A binder at this site on the Cunninghamellaceae homolog of non-structural maintenance of chromosomes element 1 has to cover chemically mixed ground. Loops bearing cysteine, methionine and leucine lie among acidic and basic side chains, so covering the nonpolar surface risks stranding a charge or a polar group.

Target sequence: MADHTYTNAHRLFVQSLLSHQILNEDKALEIYEKVCTLANAQPTDFALFVGEINHRINEYDMALRRGHDQQSGQEVIAFVNTKPDDLAQLATRYDANQITFLRRLIEMIVMADDEAFSVRSLAAIQLGQRMEPTMTSRATEEFLDQLVADRWLVVTSSGVYGFGTRALLELAGYLRDQFPDAIKECLMCTDLVTIGERCDLQPCAVRIHLHCAEQLFVNNQRPLVCPECSTSWSRSNTIGLPQS

Starting nanobody, numbered sequentially like the target: QVQLQESGGGLVMTGGSLRLSCAVSGRTSSVLAIAWFRQAPGKEREFVSGMPIYSHREYSADSVKDRFTISRDKTKNTVYLQMNSLKPEDTAVYYCAASTSFGRKRSFSAEDFDYWGQGTQVTVSS

Predicted structure:
Amino acid sequence: MADHTYTNAHRLFVQSLLSHQILNEDKALEIYEKVCTLANAQPTDFALFVGEINHRINEYDMALRRGHDQQSGQEVIAFVNTKPDDLAQLATRYDANQITFLRRLIEMIVMADDEAFSVRSLAAIQLGQRMEPTMTSRATEEFLDQLVADRWLVVTSSGVYGFGTRALLELAGYLRDQFPDAIKECLMCTDLVTIGERCDLQPCAVRIHLHCAEQLFVNNQRPLVCPECSTSWSRSNTIGLPQS
Amino acid sequence: QVQLQESGGGLVMTGGSLRLSCAVSGRTSSVLAIAWFRQAPGKEREFVSGMPIYSHREYSADSVKDRFTISRDKTKNTVYLQMNSLKPEDTAVYYCAASTSFGRKRSFSAEDFDYWGQGTQVTVSS
């Protein structure tokens, strides 16, 4: 074992993650242990292992990004394209009209009233009708289904679409650049908040993910006040897709 | 109330690697961010790498980007700095620091950190 930092375990893990695009951390750790066993290596430090992969693949405009599902709080890891471009990176999969539709759909989600960070299917169909060339209701529904299957969107049983975790991990740079005022960063973890809790004081910009708020107020038992402005924090003033 | 203890420093040849550890104890639940700083003789203390405790986002100075990786072991309350491809310019005392304040956004200025370790010497020889 004239071992170096990048081994067969790293290659097998990347190959596995490519087929899944995004995984819950529990599943990723199972795969990590399996590929380490196959490569006769010890699974000691997953964060370091991910860093070693990223060191190798960043030159190809790719990365593994870890994060959280903002609704469940579940830790996830995704294989992402890191090119600095906006949505143009999707042109190998979607045509130009579809990319324009997606750009406008993202804007509708981000700019939704009361920080709902969502769009109803009827509103998305109406957007399709305003496209040039027009997208039929059927074409729009098929594309929305494709966006959900490709993990860019999630949809509720009542036909409300929001950002999928892949979008929040892979398109974070785009979202930050295009919507610097409309999407807040979590006070605790600094990731974008599209589902979370907000300060009860209306002009206060503090937003905290559901899982970060649980950690802060329940697990660490901090007082139920906004950490920046000290306003009472009700835990019920939420943004984003409703909790099921 | 938060105590930080660095370890893992030492002498290494140019191109070599070291892994620093920072053990965090005391009121660990109050810690919101951890960072590594370094200070070479006659120089100002400078930011190296840091992370919000509840995030996987890593922040690094441009001079160490792609060579150094910060990581955290939640179960041991320990933060690591993996230093690869070391250069003589990396020679310094390395300090682990903790912040208990909100609103320290993405700024890793030394003045924003409340608790500091004693430091561990890293020496990179030609």

All structures and outcomes here were computed from models of the interface, not measured. Each round changed the nanobody and compared it with the parent sequence, the best design up to that point.

## Round 1: CDR2 and CDR3

H56->N, F102->W and R106->H were made together. H56 had touched the target's R66 and hydrogen-bonded to E75, F102 had rested on its L187, L216 and P227, and R106 had paired with its E185, close to the like-charged R176. The calculation strongly disfavored the variant. No reliable pose emerged, and no single change could be blamed.

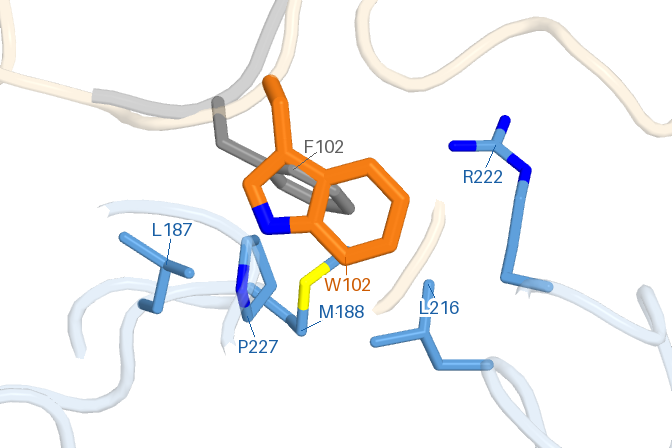
F102->W beside target L187, L216 and P227, with the old side chain gray, the new one orange and target residues blue. Only one of the repeated predictions is pictured each time, with dashes for its possible hydrogen bonds; the text follows the consensus of the predictions, so the two can differ.

## Round 2: positions 29 and 55

S29->D in CDR1 came with S55->F in CDR2. The backbone of S29 had hydrogen-bonded to target N220, while S55 had lain against target C189 and bonded to its backbone. The pair scored far below the parent sequence. The model could not place it confidently, perhaps because of the added charge or bulk.

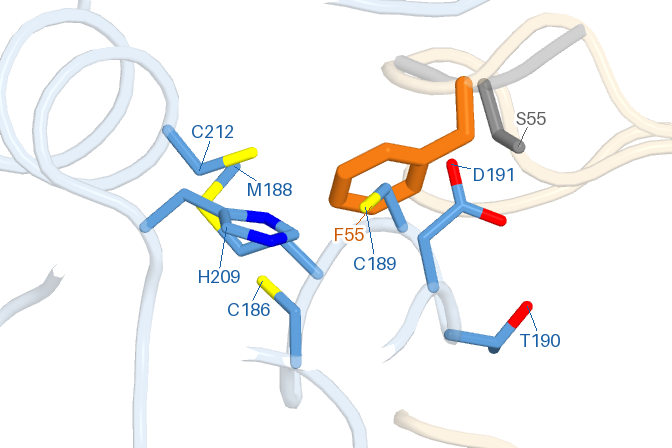
S55->F, laid onto the earlier design's pose, near target C189, T190 and D191.

## Round 3: position 55

S55->Y alone replaced the serine beside target C189. Binding was predicted to weaken sharply. Again no dependable pose appeared, suggesting that this spot had too little room for an aromatic ring.

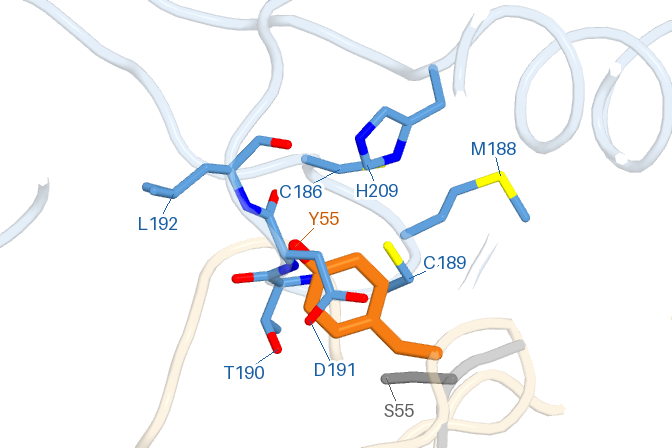
S55->Y, laid onto the earlier design's pose, near target M188, C189 and D191.

## Round 4: along CDR2

P52->R, S55->N and R57->L altered residues facing one target loop. P52 and S55 had touched its C189, and R57 had hydrogen-bonded to its T190. The variant was less likely to bind, by the model. N55 kept the serine's contacts and added a hydrogen bond to target D191, but R52 and L57 only grazed the loop, and nanobody Y59 lost its bond to T190. Losing the polar contacts to T190 may have outweighed the gain.

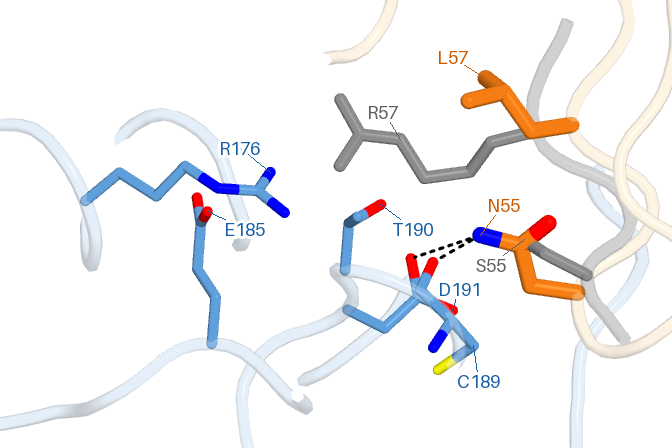
S55->N and R57->L with target C189, T190 and D191.

## Round 5: positions 52, 54 and 56

P52->T, Y54->L and H56->Q were combined. P52 had contacted target C189, Y54 had lain on target M188 and Q215 and hydrogen-bonded to N220, and H56 had engaged target R66 and E75. The result scored far lower. Without a trustworthy pose, the three effects could not be separated.

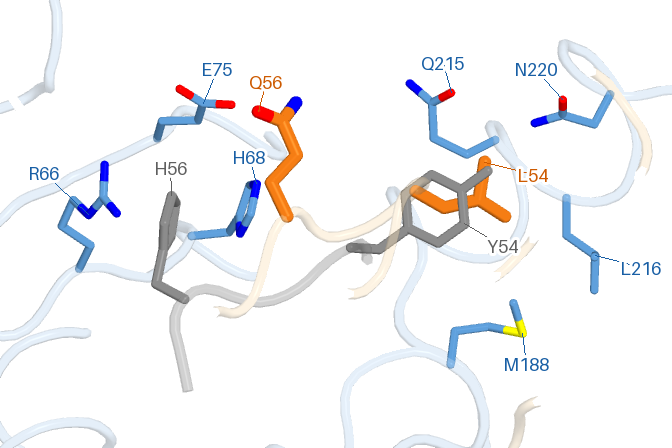
Y54->L and H56->Q with target R66, E75, M188, Q215 and N220.

## Round 6: position 54

Y54->V replaced the tyrosine spanning target M188, Q215 and N220. The calculation disfavored it and settled on no clear pose. Valine, like the leucine tried earlier, lacks both the broad ring and the hydroxyl, so the site probably relied on one or both.

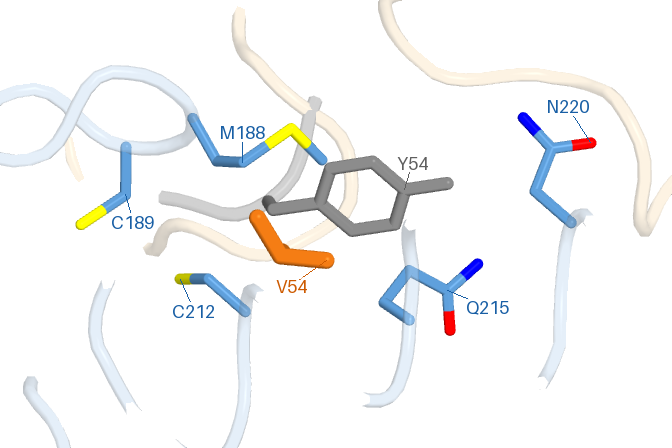
Y54->V with target M188, Q215 and N220.

## Round 7: position 56

H56->F changed the ring that touched target R66 and hydrogen-bonded to E75. This was predicted to strengthen binding, and it became the parent sequence. F56 gave up the hydrogen bond but lay across the target's R66, G67, H68 and E75. Glycine leaves a strand's surface exposed, and covering it with a flat nonpolar ring was apparently worth more than the polar contact.

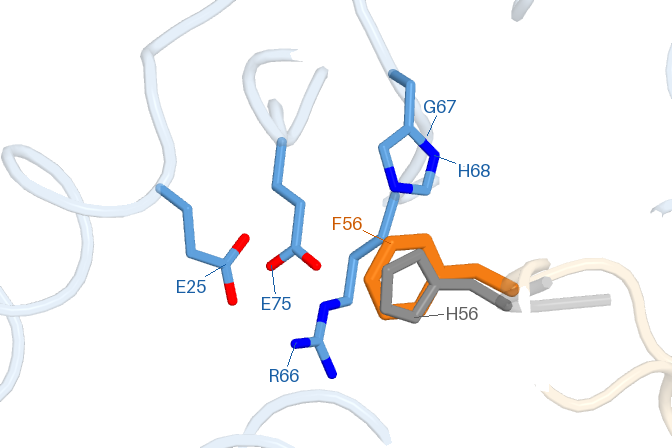
H56->F with target R66, G67, H68 and E75.

## Round 8: position 100

T100->I altered a CDR3 residue whose backbone hydrogen-bonded to target R222. It scored about level with the parent sequence and was not kept. Isoleucine made the same bond, as expected of a contact that did not use the side chain.

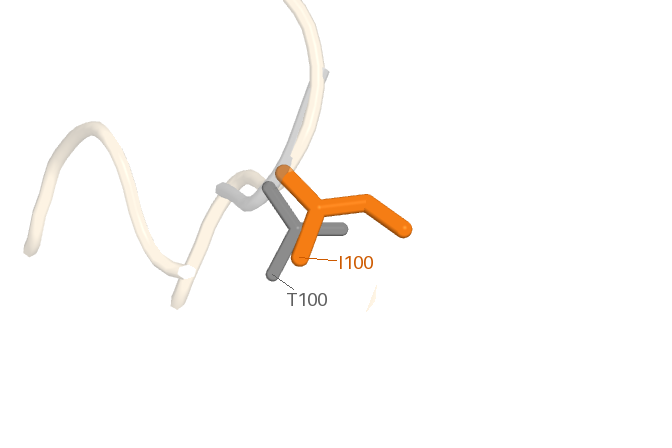
T100->I, with no target residue near enough to be drawn.

## Round 9: position 102

F102->R put a charge where a ring had met target L187, L216 and P227. Predicted binding weakened. R102 found no lasting partner, probably because this nonpolar patch offered nothing to offset burying a charge.

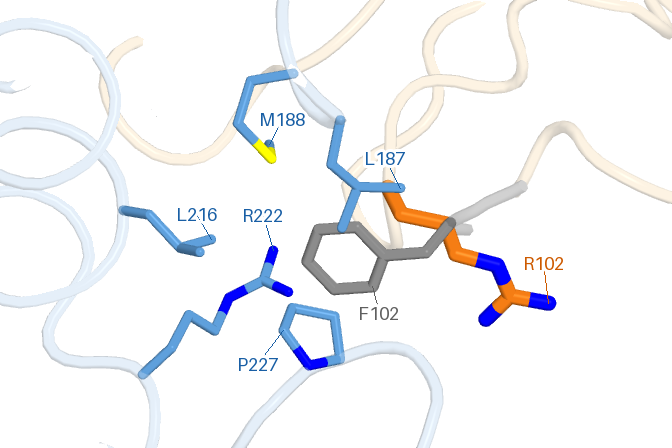
F102->R with target L187, L216 and P227.

## Round 10: positions 55 and 57

S55->G was paired with R57->N. S55 had bonded to the backbone of target C189. R57 had bonded to target T190 and, in this parent sequence, formed a salt bridge with E185 while sitting near R176. The calculation favored the pair, and both were carried forward.

G55 only brushed the target, while N57 took over the hydrogen bond to the C189 backbone and also bonded to T190 and D191. Nanobody Y54 spread onto target C189, C212 and L216, although S30 and T100 lost their backbone bonds to target R222. Less bulk and less repulsion from R176 may have let CDR2 settle closer, but neither change was tested alone.

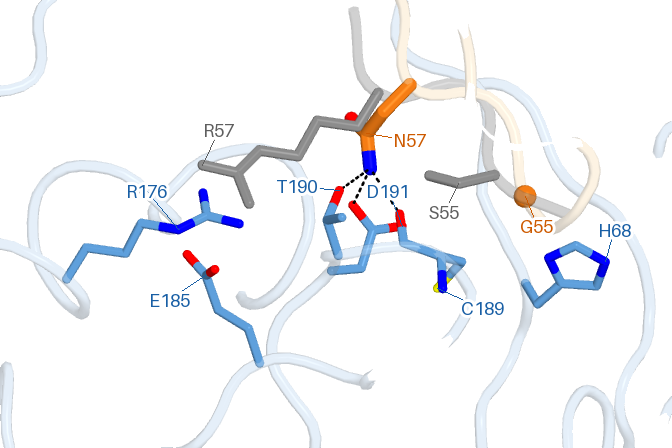
R57->N and S55->G with target R176, C189, T190 and D191.

## Round 11: all three CDRs

L32->Y, I53->V and S107->E came together. L32 had touched target M188, and the other two had no persistent contacts. The variant scored above the parent sequence and replaced it. Y32 kept M188, reached target L216 and hydrogen-bonded to R222, while V53 and E107 remained without steady partners. The tyrosine was the likeliest contributor, though indirect effects of the others remained possible.

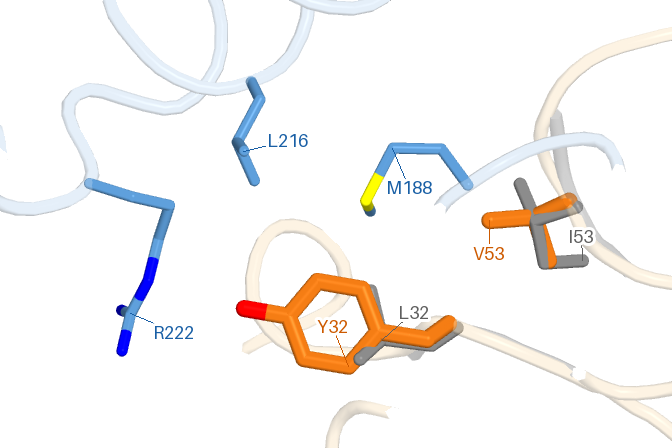
L32->Y and I53->V with target M188, L216 and R222.

## Round 12: positions 32 and 59

Y32->D and Y59->W replaced two tyrosines, the first engaging target M188, L216 and R222, the second hydrogen-bonded to target T190. Predicted binding was essentially unchanged, and the parent sequence stayed. D32 formed a salt bridge with R222, W59 leaned on T190, and the backbones of nanobody S29 and S30 gained bonds to R222. These gains plausibly balanced the lost contacts.

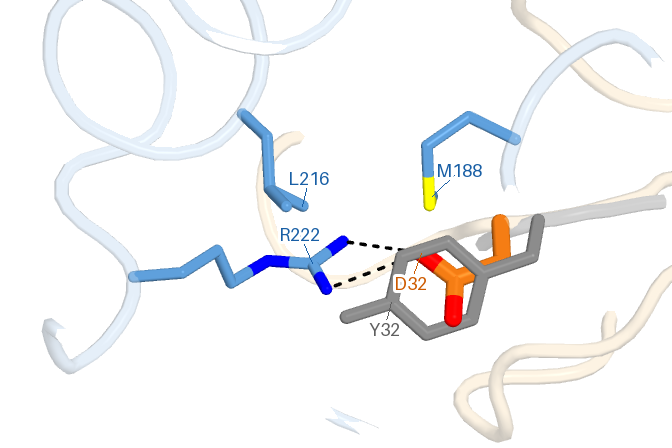
Y32->D with target M188, L216 and R222.

## Round 13: positions 33, 100 and 106

A33->N, T100->P and R106->D were tried together. A33 and T100 had no steady contacts by this stage, while R106 paired with target E185 near R176. The model rated the variant less likely to bind. None of the new residues held a contact, and framework T69 and S71 lost touch with target L48 and D45. The missing salt bridge could explain this, as could proline constraining CDR3.

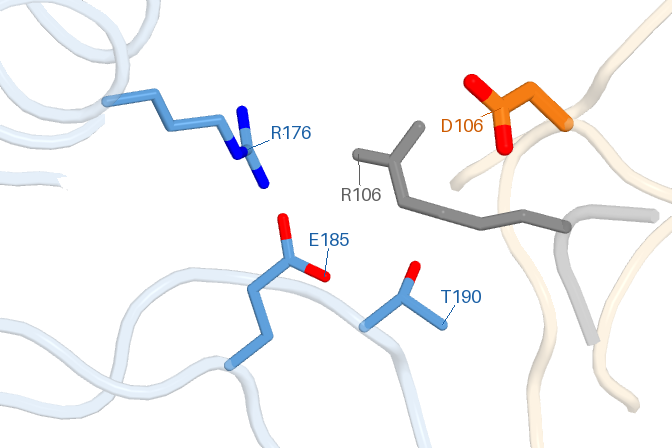
R106->D with target R176, E185 and T190.

## Round 14: positions 32 and 56

Y32->L restored the original leucine, alongside F56->T. Y32 had contacted target M188, L216 and R222, and F56 had covered target R66, G67, H68 and E75. This combination scored below the parent sequence. L32 barely reached M188 and R222, and T56 kept only R66, adding a bond to its backbone. Reduced coverage at both sites was the likely cause.

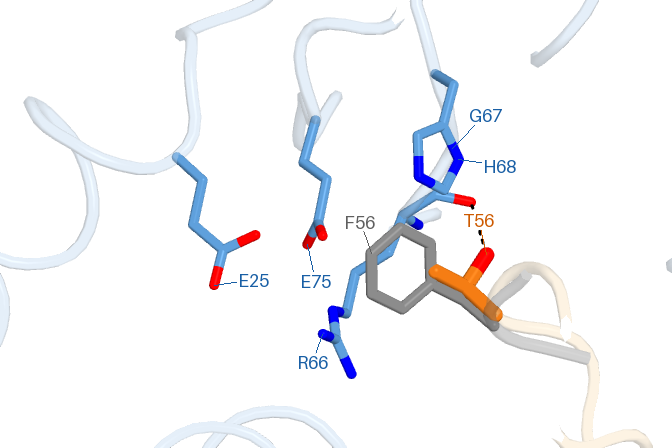
F56->T with target R66, G67, H68 and E75.

## Round 15: positions 33, 103 and 111

A33->N, G103->L and E111->S changed residues with no regular target contact. The calculation neither favored nor disfavored them, and they were dropped. L103 skimmed target T190 and nanobody R104 gained a salt bridge with target E228, but Y54 slipped off target C189 and C212. The shifts may have cancelled out.

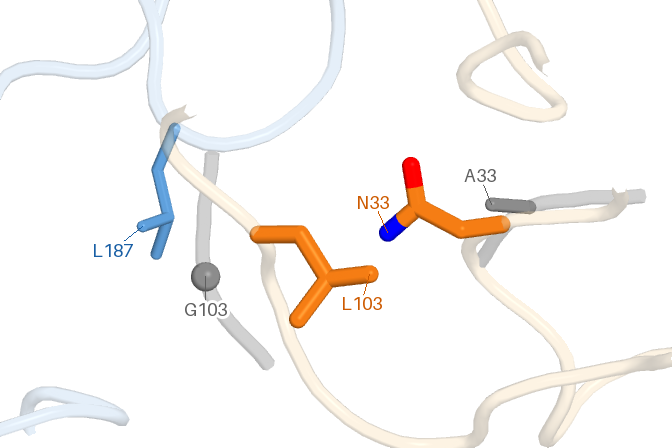
G103->L and A33->N with target L187.

## Round 16: positions 56 to 58

F56->I, N57->A and E58->F rewrote consecutive CDR2 residues. F56 had covered the target's strands, N57 had hydrogen-bonded to its C189, T190 and D191, and E58 had no steady partner. A large loss of binding was predicted. I56 retained target R66, G67 and H68 but lost E75, A57 merely brushed D191, and F58 held no contact. Removing the asparagine's hydrogen bonds was a plausible main cause, though it was not isolated.

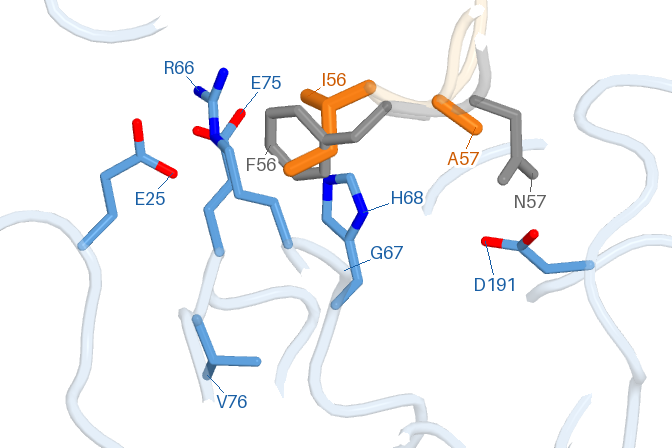
F56->I and N57->A with target R66, H68, E75 and D191.

## The resulting design

The best design came from round 11 and carried L32->Y, I53->V, S55->G, H56->F, R57->N and S107->E. It scored far above the starting nanobody, with a confidently modelled interface.

Final sequence: QVQLQESGGGLVMTGGSLRLSCAVSGRTSSVYAIAWFRQAPGKEREFVSGMPVYGFNEYSADSVKDRFTISRDKTKNTVYLQMNSLKPEDTAVYYCAASTSFGRKREFSAEDFDYWGQGTQVTVSS

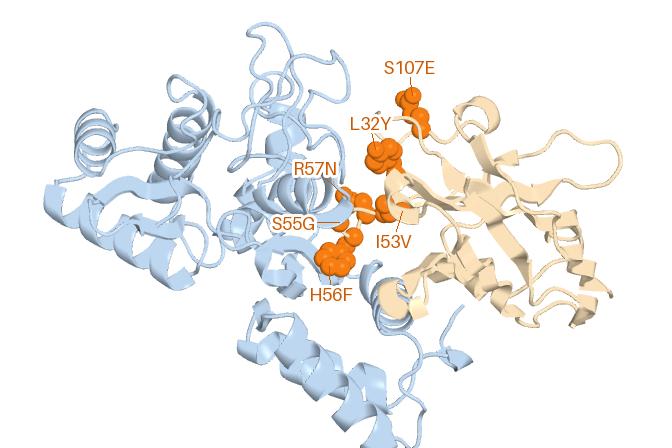
The final complex, with the target pale blue, the nanobody pale orange and side chains that differ from the start as orange spheres.

## What the predictions favored

CDR2 carried much of the modelled interface. The predictions favored tyrosine at 54 against target M188, C212, Q215 and L216, and phenylalanine at 56 across target R66, G67, H68 and E75. They also favored glycine at 55 together with asparagine at 57, which hydrogen-bonded to the target's C189 to D191 loop.

Around this core, the preferred design had a nonpolar ring at 102 near target P227, arginine at 106 paired with target E185, and a side chain at 32 that engaged target R222. Tyrosine served there, as did aspartate when accompanied by W59. Framework R19, T69, S71 and Q82 supplied further contacts at target D45 and L48.

The clearest changes to avoid, by the calculation, were an aromatic ring at 55, valine at 54 and arginine at 102. Combinations that put a nonpolar residue at 57, removed the ring at 56 or replaced R106 were also disfavored, although their individual contributions remained unresolved.